Antibody Fv design against a bacterial HTH cro/C1-type domain-containing protein

Target sequence: MKNSIKVERARHDLTQEALAERLGVSRQTINSMEKGKYVPSTVLALKLADVFGVGVEALFALEESDWQKG

Starting Fv: VH: QVQLVQSGAEVKKPGASVKVSCKASGYTSTKYAINWMRQAPGQGLEWMGWIKAFLDRITYADKFQGRVTFTLDTSISTAYMELSRLRSDDTAVYYCARQDGGSSSGALDYWGQGTLVTVSS VL: DVVMTQSPLSLPVTLGQPASISCRSSQSLVYLGGITYLHWYLQKPGQSPQLLIYLASNRASGVPDRFSGSGSGTDFTLKISRVEAEDVGVYYCMQVGHRRYTFGQGTKLEIK

Residues are numbered sequentially along each chain, not by an antibody scheme. H: and L: mark the binder's heavy and light chains, and target residues have no prefix. All effects described here come from computed structures and their interfaces, and none is confirmed by experiment.

The site centres on Arg11, His12 and Asp13, where a target helix gives way to a loop. CDR-H2 covers His12 to Leu14 and reaches Arg22, while H:Lys31 pairs with Asp50. The light chain contacts Glu8, Arg11 and Asp13, and L:Leu32 rests against Lys2 to Ser4 and Leu59 to Ala61. CDR-H3 lies beside the loop from Gly53 to Gly55. The starting Fv is the first lead.

Round 1. With H:R57S and H:S105L, the Fv is predicted to bind much more weakly. In the lead, H:Arg57 packs against Asp13 and Leu14 and binds both the carboxylate and the backbone of Asp13. Serine lacks that reach and charge, a plausible cost, but the variant cannot be placed reliably, so its contacts are unknown.

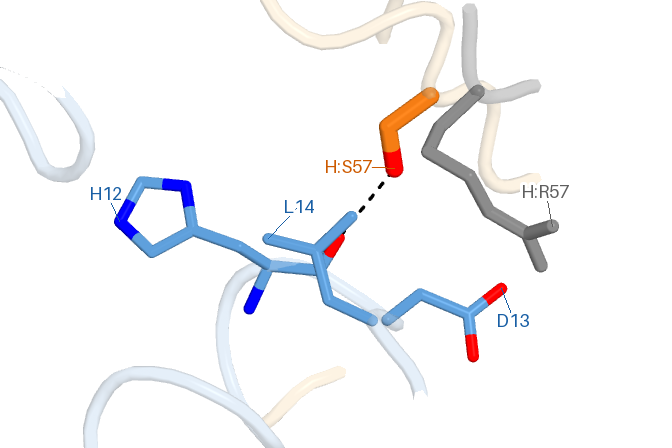
H:R57S beside His12, Asp13 and Leu14, with the old side chain gray, the new one orange and target residues blue. These views use one predicted model apiece and draw its polar contacts as dashes; the description keeps to bonds found in a majority of the models.

Round 2. Pairing H:K52L with H:S105L also gives much weaker predicted binding, again without a dependable pose. Leucine cannot make the hydrogen bond that H:Lys52 gives to His12. H:Ser105 only grazes Arg11, Gly53 and Val54, and a leucine may fit poorly there, though either mutation could be responsible.

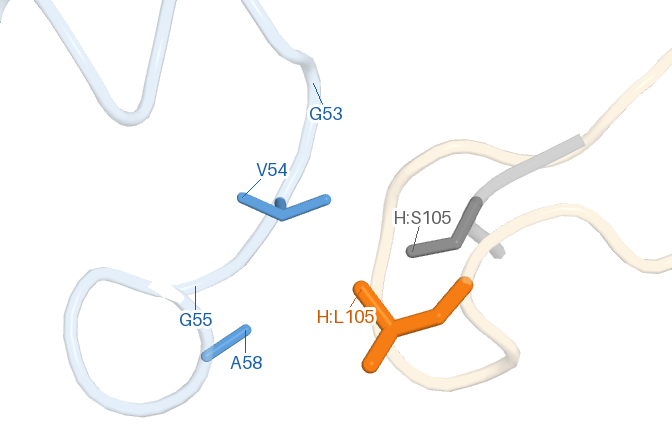
H:S105L with Gly53, Val54, Gly55 and Ala58.

Round 3. The variant carrying H:S105V and L:I35M is predicted to bind much more weakly. H:Val105 settles against Arg11 and L:Met35 keeps the contact with Ala58, but L:Tyr37 loses its hydrogen bond to Arg11 and L:Leu32 leaves Lys2. A larger, nonpolar replacement for H:Ser105 may disturb the surroundings of Arg11, which would fit both leucine variants too.

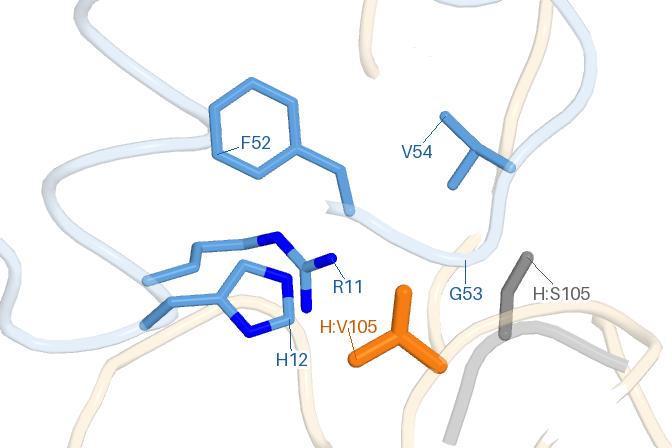
H:S105V with Arg11, His12 and Phe52 to Val54.

Round 4. H:G106Q and L:R99K together tighten predicted binding, and this design becomes the current lead. Where glycine makes no lasting contact, H:Gln106 hydrogen-bonds to the backbone of Phe52 and Gly53, and nearby H:Ser104 gains a bond to the Gly55 backbone. L:Lys99 preserves arginine's packing and its salt bridge to Asp13. The glutamine, whose amide suits exposed backbone, is the likelier contributor, although it is not tested alone.

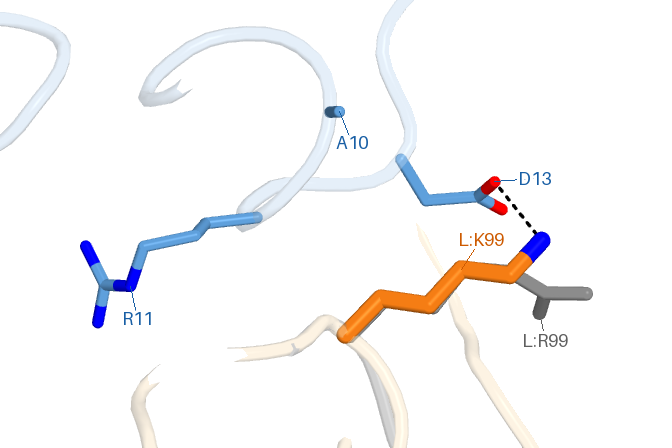
L:R99K beside Ala10, Arg11 and Asp13.

Round 5. Adding L:Y31L and L:G97A yields an Fv predicted to bind more weakly. L:Leu31 contacts Val7 as the tyrosine does, and L:Ala97 gains a backbone hydrogen bond to Arg11, but H:Gln106 loses its bond to Gly53. That loss, or the missing aromatic surface at Val7, may outweigh the gain.

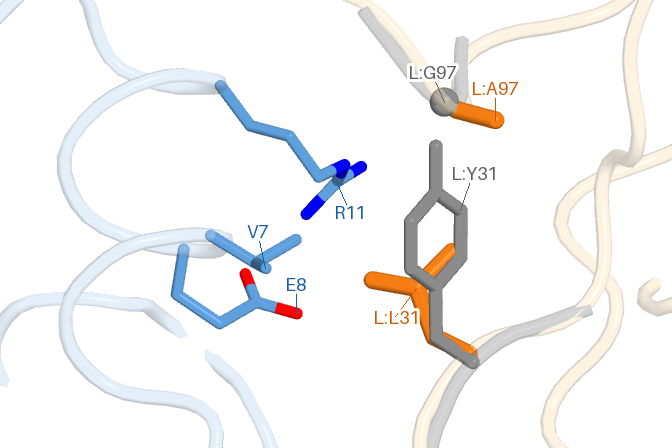
L:Y31L and L:G97A with Val7, Glu8 and Arg11.

Round 6. With H:F54Y and L:V96I, the design is predicted to bind more tightly, and both mutations are carried forward. The contacts do not readily explain why. H:Tyr54 gives up a backbone hydrogen bond to Arg22 and only skims the target, while L:Ile96 keeps valine's backbone bond to Arg11. Elsewhere, H:Lys31 trades packing against Asp50 for a bond to its backbone, and H:Ser104 loses hold of Val54 and Gly55.

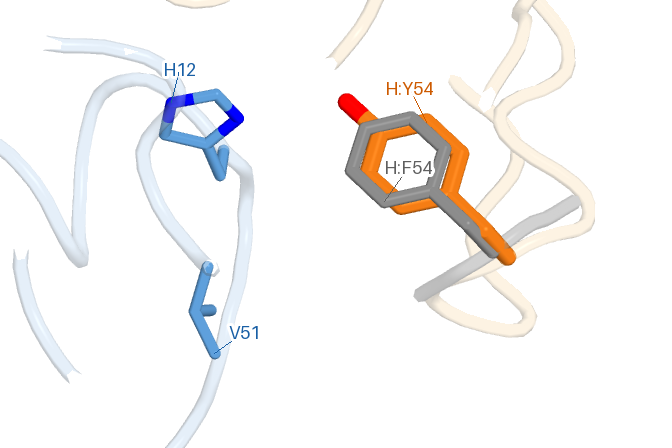
H:F54Y near His12 and Val51.

Round 7. H:K31R with L:I96G makes predicted binding much weaker. H:Arg31 retains the salt bridge to Asp50, exchanging lysine's bond to that residue's backbone for packing, and L:Gly96 still bonds to Arg11 through its own backbone. These changes seem small for such a drop. Glycine may loosen CDR-L3 by removing a side chain that supports it.

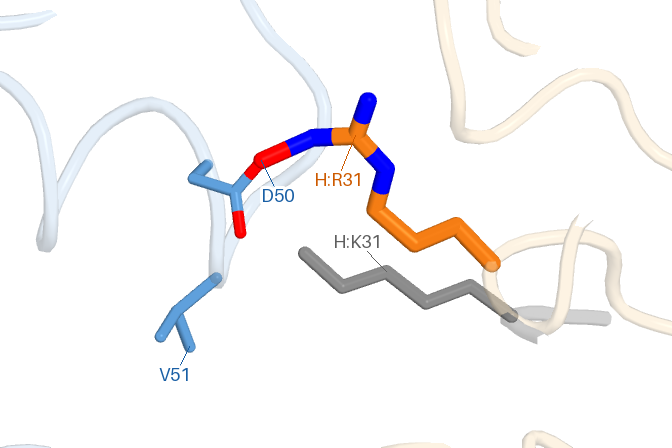
H:K31R beside Asp50 and Val51.

Round 8. Combining the reversion H:Y54F with L:I96G gives a variant predicted to bind much more weakly, with no reliable pose to inspect. H:Tyr54 makes only slight contact in the current lead, and earlier leads accommodate phenylalanine there. Suspicion therefore falls on the glycine shared with round 7.

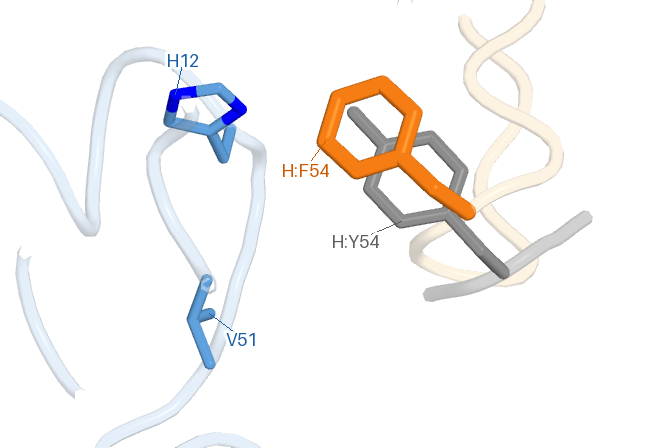
H:Y54F near His12 and Val51.

Round 9. H:I58T and H:S103D leave predicted binding essentially unchanged, and neither is kept. Before and after mutation, the first position merely brushes Asp13 and the second Gly53. Both probably lie too far out on the rim for added polarity or charge to matter much.

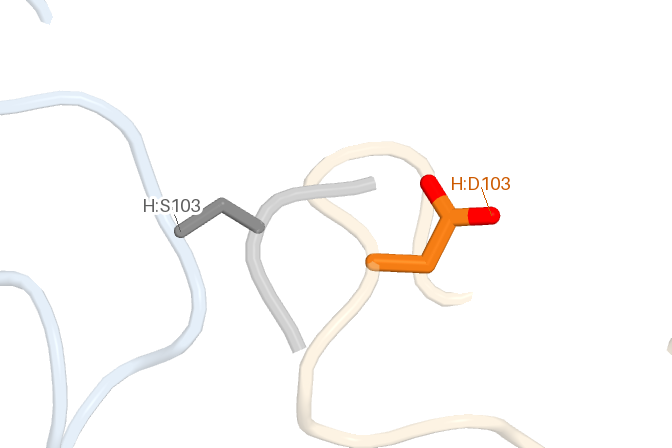
H:S103D, with the old binder laid onto the new pose and no target residue close enough to draw.

Round 10. An Fv with H:R57Y and L:K99E is predicted to bind much more weakly, and its placement on the target is uncertain. In the current lead, both H:Arg57 and L:Lys99 form salt bridges with Asp13. Tyrosine is neutral and glutamate is acidic, so the likely cost is that attraction to Asp13 gives way to repulsion.

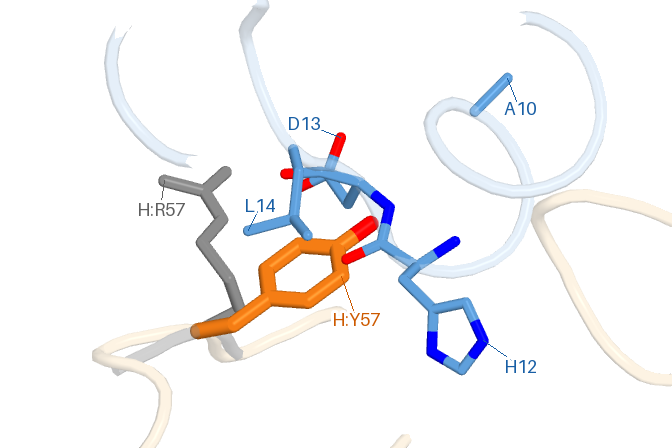
H:R57Y laid onto the earlier design's pose, with Ala10, His12, Asp13 and Leu14.

Round 11. After L:Y37H and L:H98A, predicted binding is much weaker. L:His37 still lies against Arg11 but lacks tyrosine's hydrogen bonds to Glu8 and Arg11, presumably because it is shorter. H:Gln106 also loses the bond it makes to Arg11 in the current lead, and H:Arg57 stops packing against Asp13. Since L:His98 and L:Ala98 hardly touch the target, losing the tyrosine is the more plausible cause.

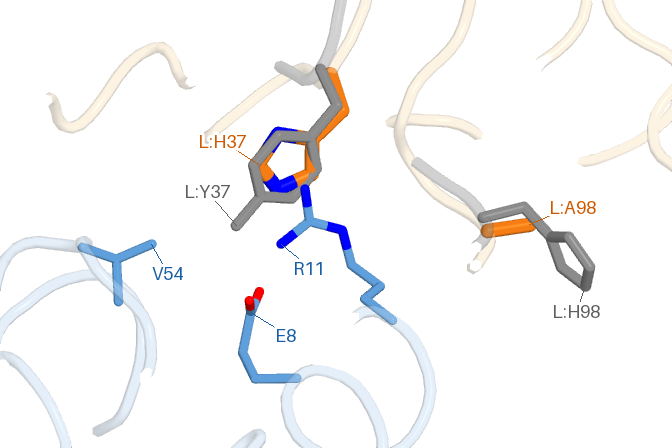
L:Y37H and L:H98A with Glu8, Arg11 and Val54.

Round 12. The H:Q106E and L:K99W variant is predicted to bind much more weakly. H:Glu106 forms a salt bridge with Arg11 and a hydrogen bond to His12, but it lets go of the Phe52 backbone and brings negative charge close to Glu8. L:Trp99 spreads across Ala10, Arg11 and Asp13 without lysine's salt bridge. The new contacts apparently cannot offset a poorer charge match at Glu8 and Asp13.

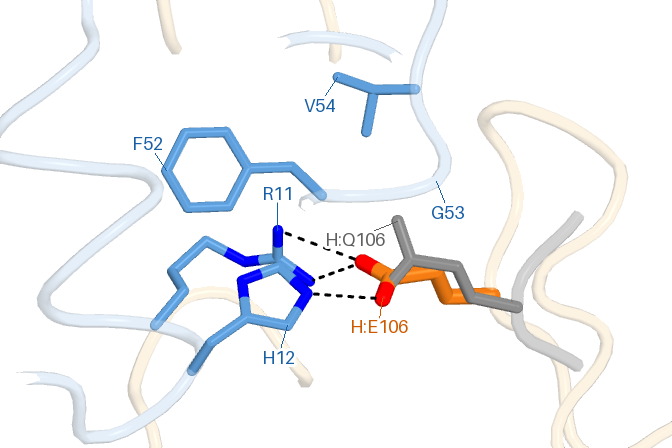
H:Q106E with Arg11, His12 and Phe52 to Val54.

Round 13. Introducing H:G101Y and H:Q106Y weakens predicted binding. H:Tyr101 packs against Gly53, which the glycine only grazes, and H:Tyr106 rests on Val54. Glutamine's hydrogen bonds to Arg11 and Phe52 disappear, as does the contact between L:Ile35 and Ala58. Aromatic packing seems a poor substitute for those polar bonds.

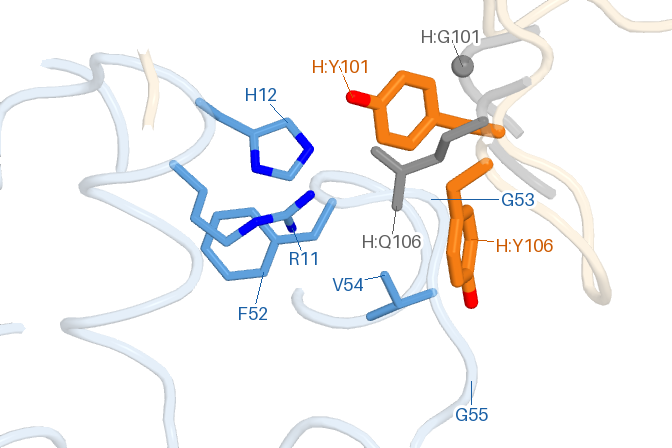
H:Q106Y and H:G101Y with Arg11, His12 and Phe52 to Gly55.

Round 14. With H:W50S and H:Q106T, the Fv is predicted to bind much more weakly. The H:Trp50 ring covers His12 and Asp13, whereas serine makes no stable contact. H:Thr106 is polar but appears too short to reproduce glutamine's bonds, and L:Lys99 loses its packing against Arg11. Both mutations strip contacts from the centre of the site, so both may contribute.

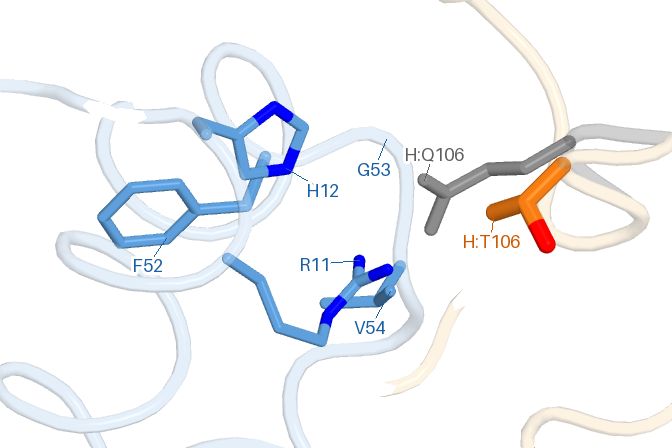
H:Q106T with Arg11, His12 and Phe52 to Val54.

Round 15. H:G101F and H:S104R produce a design predicted to bind more tightly, which becomes the current lead. Both original residues scarcely reach the target. H:Phe101 now packs against His12, and H:Arg104 lies along Gly53, Val54 and Gly55 without forming a salt bridge. The gain probably reflects added contact surface with H:Gln106 still in place, unlike in round 13, but the two contributions cannot be separated.

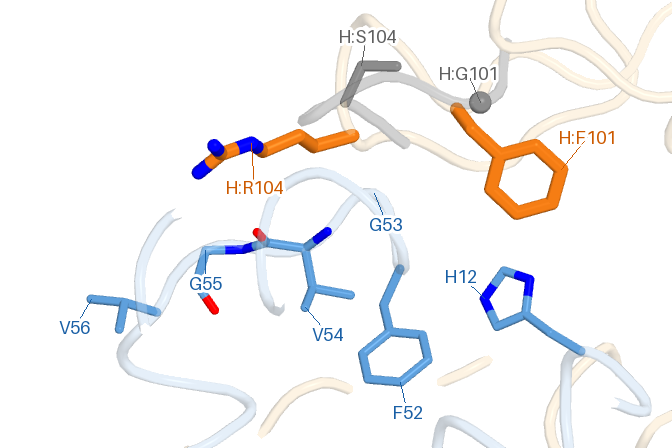
H:S104R and H:G101F with His12 and Phe52 to Val56.

Round 16. L:I96E together with L:G97Y gives much weaker predicted binding. L:Glu96 keeps the backbone bond to Arg11 and adds a salt bridge, while L:Tyr97, like the glycine, makes only glancing contact. In the heavy chain, H:Arg104 loses Val54 and Gly55, and H:Thr59 loses a hydrogen bond to Asp13. New charge or bulk in CDR-L3 may shift the Fv enough to spoil those contacts.

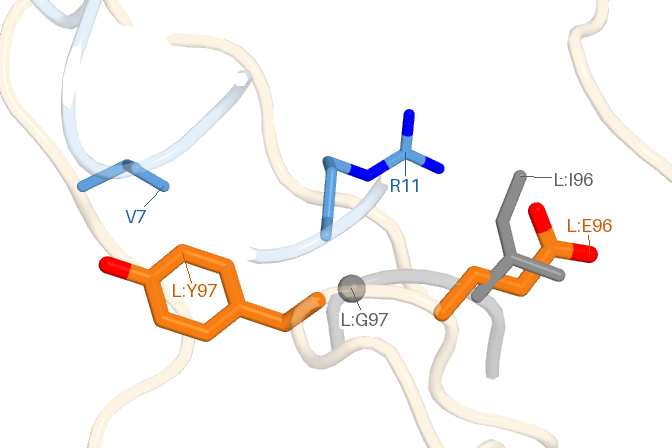
L:I96E and L:G97Y beside Val7 and Arg11.

The best design is the lead from round 15, carrying H:F54Y, H:G101F, H:S104R, H:G106Q, L:V96I and L:R99K. It is predicted to bind much more tightly than the starting Fv, and its interface is modelled with confidence.

Final Fv: VH: QVQLVQSGAEVKKPGASVKVSCKASGYTSTKYAINWMRQAPGQGLEWMGWIKAYLDRITYADKFQGRVTFTLDTSISTAYMELSRLRSDDTAVYYCARQDFGSRSQALDYWGQGTLVTVSS VL: DVVMTQSPLSLPVTLGQPASISCRSSQSLVYLGGITYLHWYLQKPGQSPQLLIYLASNRASGVPDRFSGSGSGTDFTLKISRVEAEDVGVYYCMQIGHKRYTFGQGTKLEIK

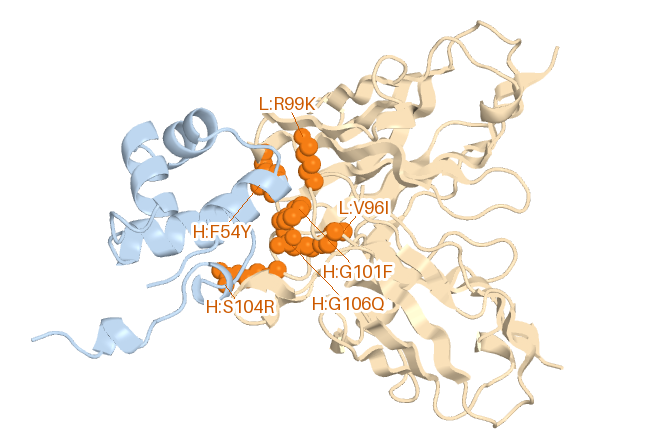
The final complex, with the target pale blue, the binder pale orange and side chains that differ from the start as orange spheres.

The predictions favor a binder that surrounds Arg11, His12 and Asp13 with complementary chemistry, although paired mutations make each position's role an inference. Asp13 calls for positive side chains, here H:Arg57 and L:Lys99. His12 suits aromatic packing from H:Trp50 and H:Phe101 and a hydrogen bond from H:Lys52. Arg11, with acidic Glu8 nearby, is best served by neutral hydrogen-bonding partners: L:Tyr37, H:Gln106 and the backbone of L:Ile96, where a branched hydrophobic side chain is preferred. Around this core, H:Gln106 also bonds to the Phe52 and Gly53 backbone, the long H:Arg104 covers the adjoining loop, and H:Lys31 pairs with Asp50. L:Tyr31, L:Leu32, L:Ile35 and H:Leu55 supply hydrophobic packing.

The same predictions argue against removing positive charge near Asp13, shrinking H:Trp50 or L:Tyr37, replacing H:Gln106, making H:Ser105 larger and nonpolar, or changing L:Ile96 to glycine. They also give no support to placing glutamate against Arg11, since both such variants form the salt bridge and are still predicted to bind much more weakly.